Interviewer: The target is prefoldin subunit 6 from Eucestoda: MEAIYKQLSQEVEKLQEIQGNIQKRVQAYQQLAGQLSENENVEQDLAELTEENKVYKMIGPVLVEQSLAEAKDTVKKRIKYIKDEMTRNDELIKSLEKQRDGHREQINKLQQRFQQEQTRAALKA

The starting minibinder is: MTRRQRRAAERYLRAHVAEQRDPGSDALWRELLAAHAQLLREFDPDVVFFVYLPGTGEYTLYVLERKGSVGPVTI

The two are predicted to dock like this:
């Protein structure tokens, strides 16, 4: 039946799109995980510093002194941002996997109906 | 960190240290500007820290990029 074939084609297209989106989100998550590890290493290094250390921020070509507390806060905010982005990506991946599973089930049902129609037609011929 | 990125970070750190030790030098200021331009060509920096530890005389530069790697450089 042309209607079953059209529905099956639409579901396959959706499944392919969702799989591609899942792959992109997994790659983004892995990149963020690497960024998190690097920023956590900087946070650890800053935690070892004392007031004897001088910390500077780059403004144009010039380094300007800033407080250690400001430097720590900057890195802490970067870490929070990265963690929040990783959470958003993880939730999106889970949502996409649920949608993919729904489309897979629909494809299985449509394939079963299509095969039943082909078998029925062959028996009557 | 790439070799080119490491060289750029080392150049910038050395230029800054030299300029601090002789702040009136036009030649050192010009080198600092050139080193900074090279740093921006090799990185997409978001935050740059410079840490000095007087007990050891070591300097460490941290370059935190918007999209990427963090690479401490010490001289």

Where do they meet?

Designer: Every structure and outcome here is computed, not measured. The binder's first strand pairs with target K54, Y56 and M58. Its helices cover the target's turn from M58 to L63, and its other strands face helical target residues, including V42, D45 and R78.

Interviewer: What does V48→S + L64→V do to the binder?

Designer: V48, in the first strand, pairs with and lies against target M58; L64, in the second, touches target R78. The variant scores far below the start. It has no reliable pose, so lost hydrophobic packing is only a possible explanation.

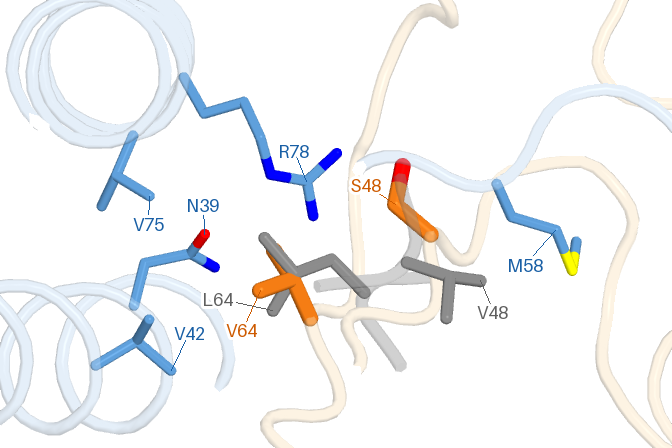
V48→S + L64→V overlaid on the starting pose near target M58 and R78, with old side chains gray, new ones orange and target residues blue. The close-ups each come from a single predicted structure, whose polar contacts are dashed; a bond that most other predictions lack is treated as absent in the text.

Interviewer: And E19→W + F49→Y?

Designer: E19, in the first helix, has no steady contact, while first-strand F49 touches target Q66, A71, T74 and V75. This pair is predicted to bind much more tightly and becomes the current lead. W19 reaches target V62, and Y49 meets target V55, K57 and A71 while hydrogen-bonding to Q66. The added nonpolar surface, the hydroxyl or both may help.

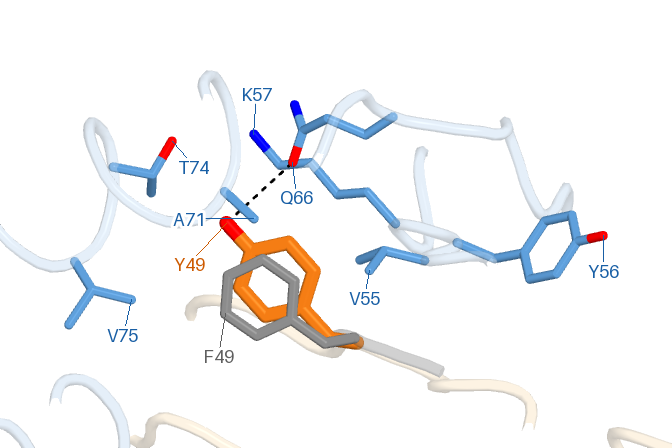
F49→Y among target V55, K57, Q66 and A71.

Interviewer: What about H16→A + L33→V?

Designer: H16 touches target V62 and L63, bonding to the latter's backbone; second-helix L33 touches target P61. The variant scores level with the current lead. A16 keeps only packing against target L63, and V33 loses contact. Binder Q20 and L32 pick up similar interactions, perhaps compensating.

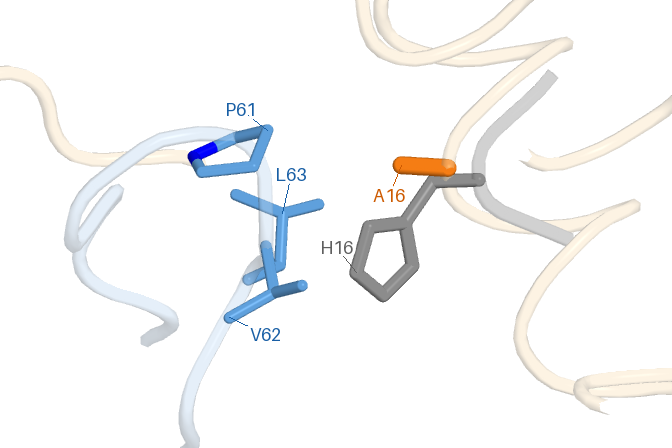
H16→A beside target P61, V62 and L63.

Interviewer: How does Y12→T + Y49→F fare?

Designer: First-helix Y12 nestles against target M58, P61 and L63 and bonds to P61's backbone; Y49 bonds to target Q66. The pair is predicted to be very damaging. T12 loses contact, F49 lacks the hydrogen bond, and binder H16 and W19 leave target V62. Either tyrosine could account for the drop.

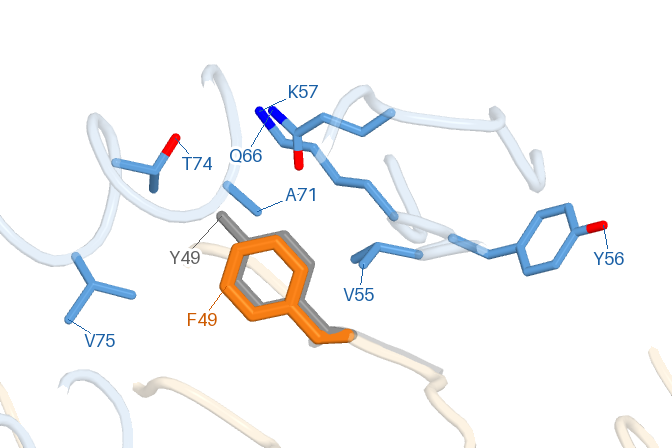
Y49→F near target V55, Q66, A71 and T74.

Interviewer: What happens with H36→S + F50→A?

Designer: Second-helix H36 touches target M58, G60 and P61, bonding to G60's backbone. F50 pairs with target Y56 and touches L63. Predicted binding is about unchanged. S36 retains only target P61, while A50 keeps both interactions, plausibly because backbone pairing needs no aromatic ring.

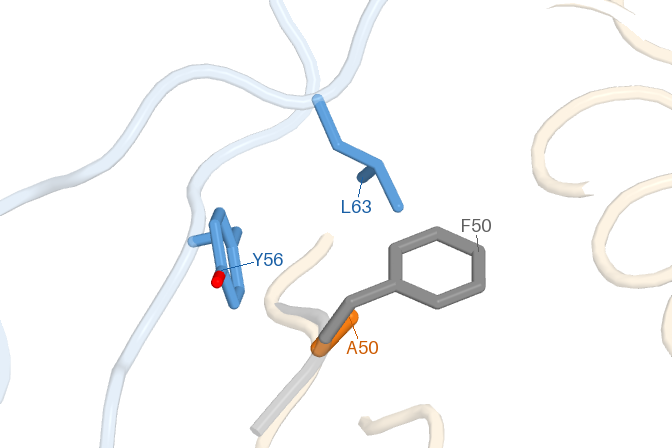
F50→A beside target Y56 and L63.

Interviewer: And F50→A + P72→K?

Designer: F50 again meets target Y56 and L63, and third-strand P72 only grazes target D45. This variant scores far above the current lead and replaces it. K72 forms a salt bridge with target D45, and binder G68 and V70 gain backbone bonds to target N39 and E38, though Y49 loses its bond to target Q66. Charge pairing is a plausible cause, but neither change appears alone.

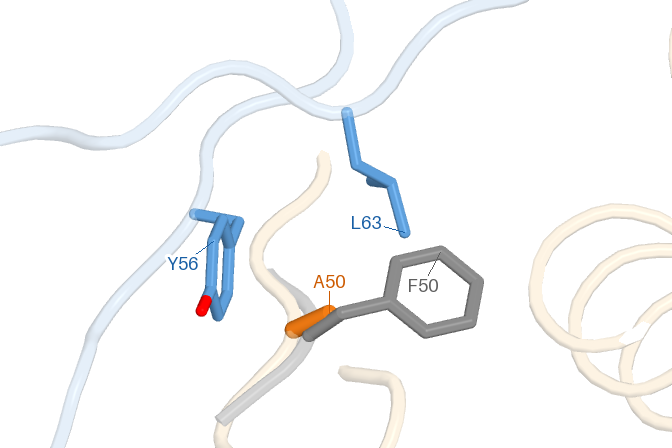
F50→A with target Y56 and L63.

Interviewer: What of L53→N + V70→W?

Designer: L53 skims target L49 and N53; V70 rests against target E38, N39 and V42. Predicted binding is much weaker. W70 keeps those partners and binder N53 stays peripheral, but binder D46 loses its salt bridge to target R78, and V47 and Y49 leave target K57. The bulky ring may shift the sheet, or asparagine may weaken the first strand.

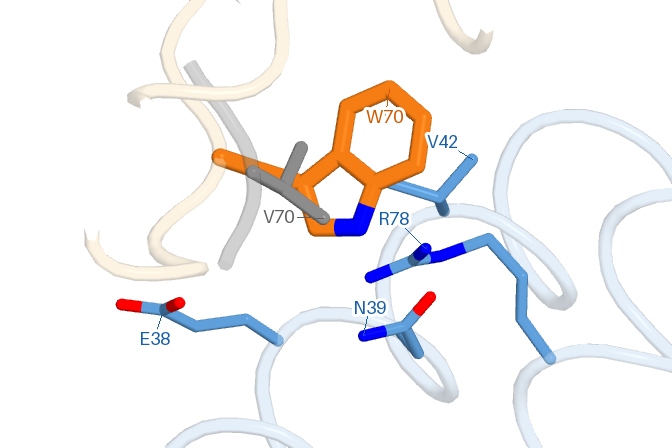
V70→W near target E38, N39 and V42.

Interviewer: How about G68→T + K72→N?

Designer: G68's backbone bonds to target N39 and R78, and K72 pairs with target D45. The result falls far below the current lead. Those interactions vanish, leaving T68 brushing target Q35 and N72 brushing target D45. Losing the charge, glycine's flexibility or both probably loosens the third strand.

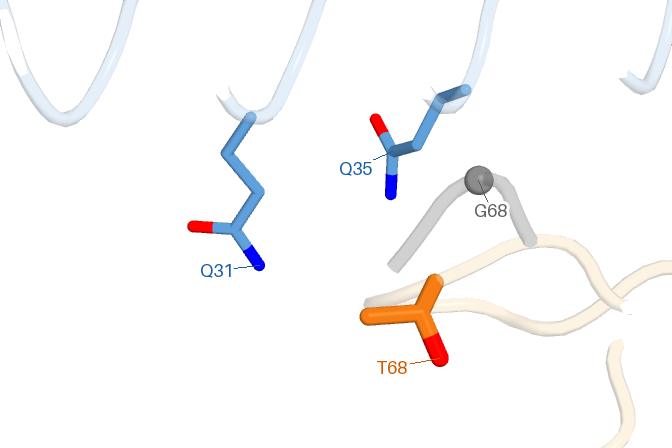
G68→T near target Q31 and Q35, with the old binder overlaid on the new pose.

Interviewer: And Y62→V + V70→R?

Designer: Second-strand Y62 lies against target V42 and D45 and hydrogen-bonds to D45; V70 touches target E38, N39 and V42. These changes are predicted to be severely damaging. V62 hardly reaches target V42, and R70 keeps only target E38. Uncovering the nonpolar target V42 from both sides may be the cost.

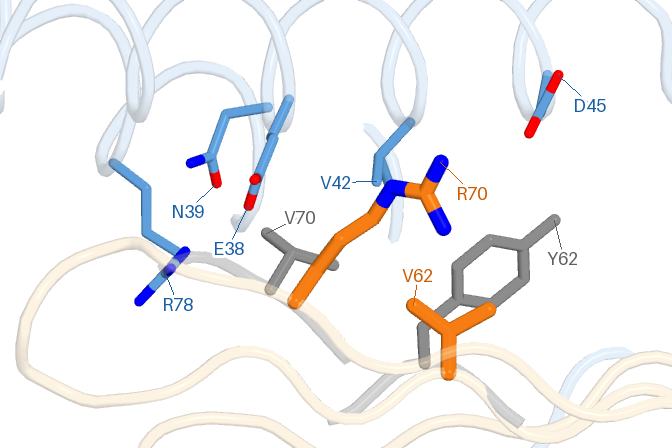
Y62→V + V70→R around target E38, V42 and D45.

Interviewer: What does V48→T + Y62→T give?

Designer: V48 holds target M58, and Y62 spans target V42 and D45. The variant scores below the current lead. T48 preserves its contacts, while T62 keeps target V42 but loses D45. Threonine may be too short at 62, or too polar at 48.

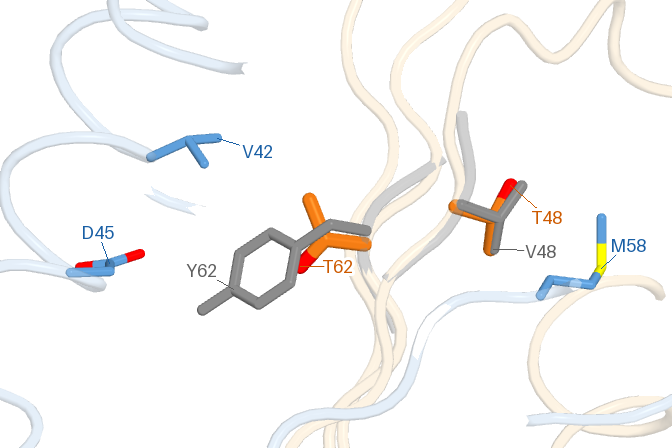
V48→T + Y62→T with target V42, D45 and M58.

Interviewer: And H16→V + V48→W?

Designer: H16 meets target V62 and L63, and V48 pairs with target M58. This design is predicted to bind far more weakly. V16 keeps only packing against target L63, while W48 loses the pairing and merely grazes target K57. Tryptophan may be too large for the strand junction, though its effect is not isolated.

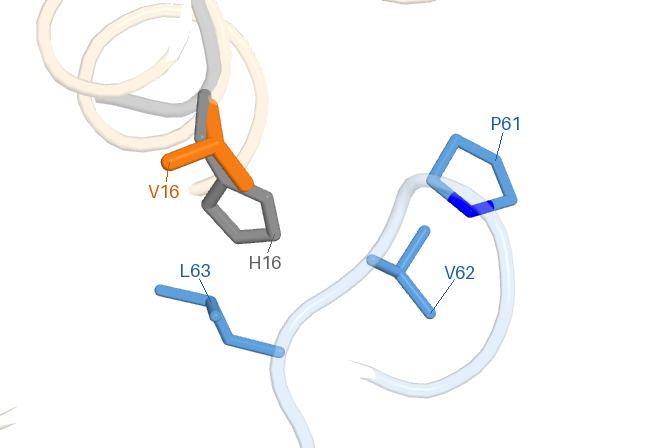
H16→V beside target P61, V62 and L63.

Interviewer: What about H16→T + G68→W?

Designer: H16 bonds to target L63 and touches V62; G68 bonds to target N39 and R78. The pair is predicted to be tolerated, without gain. T16 merely touches target L63, while W68 keeps the bond to target N39 and spreads over Q35, R78, Y81 and I82. New packing may offset lost bonds, so glycine seems dispensable here.

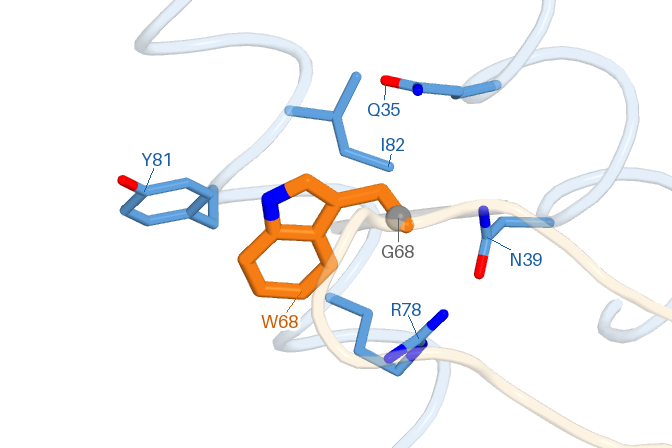
G68→W among target Q35, N39, R78, Y81 and I82.

Interviewer: How does L32→K + V70→A compare?

Designer: Second-helix L32 skims target P61, and V70 contacts target E38, N39 and V42. It scores about the same as the current lead. K32 stays peripheral, and A70 loses target V42 but keeps its backbone bond to E38. A small residue may suffice while binder Y62 covers target V42.

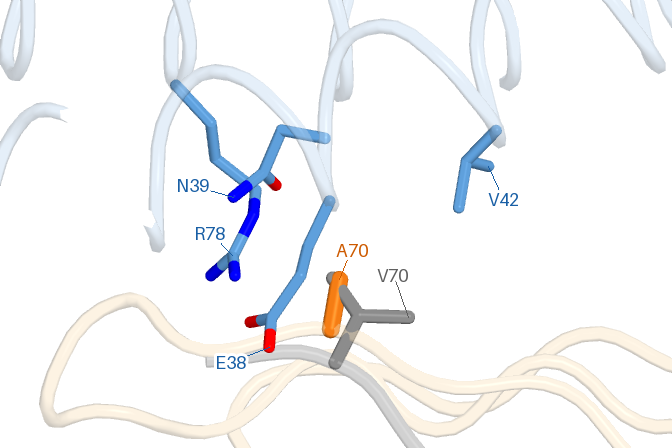
V70→A near target E38, N39 and V42.

Interviewer: And L33→V + K72→R?

Designer: L33 touches target P61, and K72 bridges to target D45. Predicted binding holds steady. V33 loses its contact, while R72 preserves the salt bridge, suggesting that either positive side chain serves.

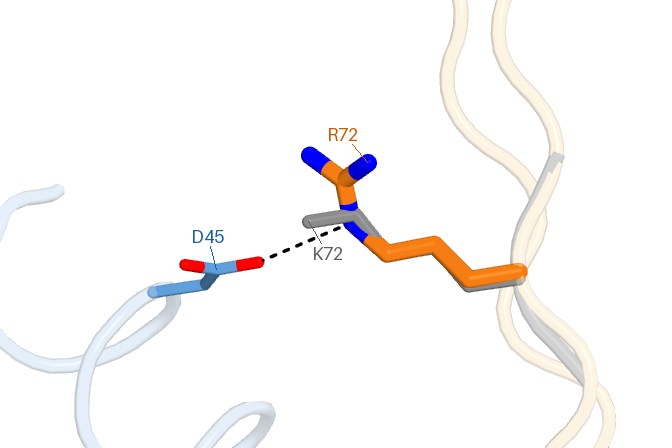
K72→R beside target D45.

Interviewer: What comes of H36→R + Y52→F?

Designer: H36 covers target M58, G60 and P61; Y52 pairs with target K54's backbone. The variant roughly matches the current lead. R36 loses target M58 but keeps P61 and the bond to G60, while F52 loses its pairing. That end of the strand may contribute little.

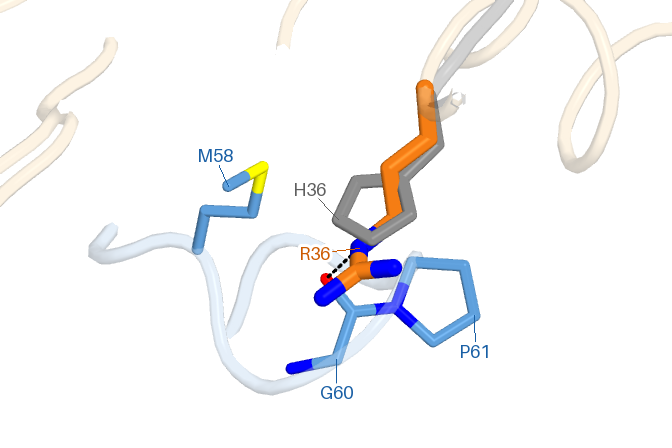
H36→R with target M58, G60 and P61.

Interviewer: And V48→S + Y62→Q?

Designer: V48 sits against target M58, and Y62 against target V42 and D45. This combination scores far below the current lead. Both new residues keep those partners, and only binder G68's bond to target R78 disappears elsewhere, so the contacts explain little. Polar replacements may bury less hydrophobic surface or support the sheet less well.

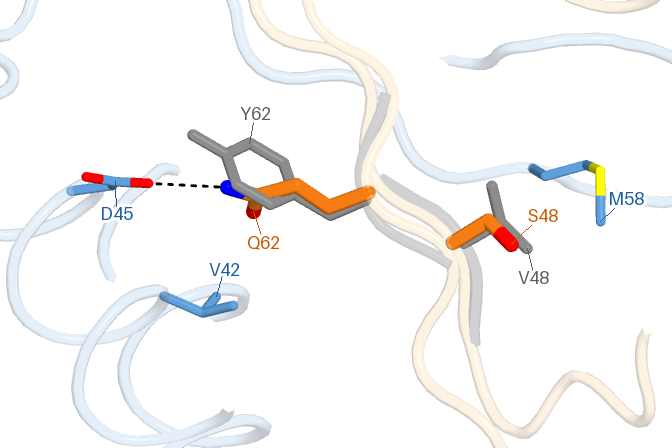
V48→S + Y62→Q near target V42, D45 and M58.

Interviewer: What about L32→V + V47→S?

Designer: L32 brushes target P61, and first-strand V47 leans on target K57. The changes are predicted to be neutral. V32 remains marginal, S47 only skims target K57 and T74, and binder W19 leaves target V62. None of these contacts appears essential.

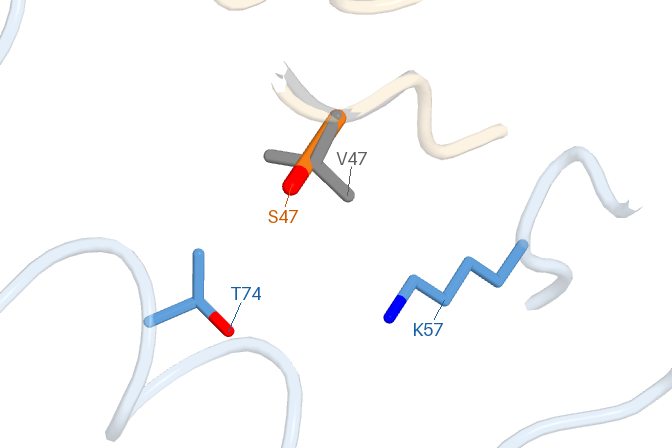
V47→S beside target K57 and T74.

Interviewer: And Y49→V + L53→K?

Designer: In the current lead, Y49 touches target K57 and A71 and bonds to T74; L53 grazes target L49 and N53. The variant scores on a par with it. V49 makes only glancing contacts, as does K53. New packing by binder V47, A50 and P54 may compensate for the missing ring.

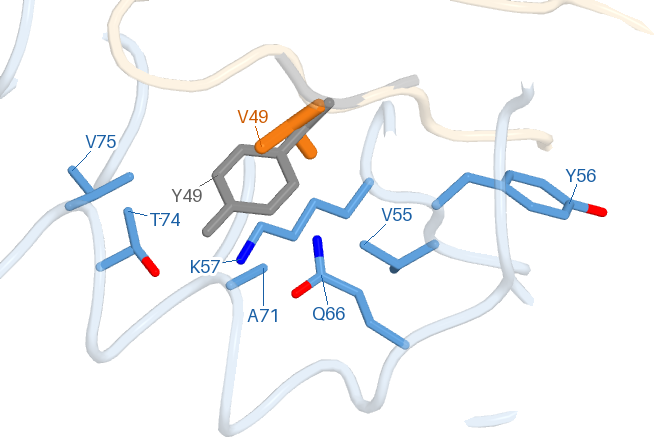
Y49→V among target V55, K57, Q66 and T74.

Interviewer: Which design comes out best overall?

Designer: The one carrying E19→W + F49→Y + F50→A + P72→K, predicted to bind far more tightly than the start, with a confidently modelled interface: MTRRQRRAAERYLRAHVAWQRDPGSDALWRELLAAHAQLLREFDPDVVYAVYLPGTGEYTLYVLERKGSVGKVTI

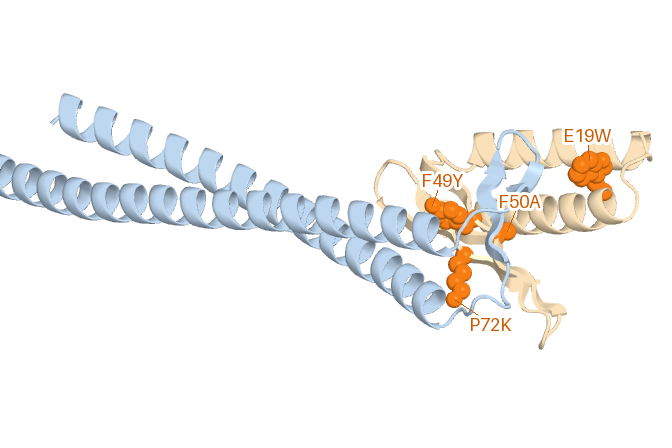
The final complex, with the target pale blue, the binder pale orange and side chains differing from the start as orange spheres.

Interviewer: What does this target want from a binder?

Designer: The changes come in pairs, so individual roles are inferred. The predictions favor a strand paired with target Y56 and M58, with compact, nonpolar valine at binder position 48; alanine suffices at 50. They favor tyrosine at 62 across target V42 and D45, and lysine or arginine at 72 facing that aspartate. Over the target's turn, they favor aromatic binder Y12, possibly helped by W19.

Binder positions 16, 32, 33, 36, 47, 49, 52, 53 and 68 each accept at least one replacement. The predictions argue against polar or bulky residues at 48, giving up tyrosine at 12 or 62, large side chains at 70, and losing the positive charge at 72.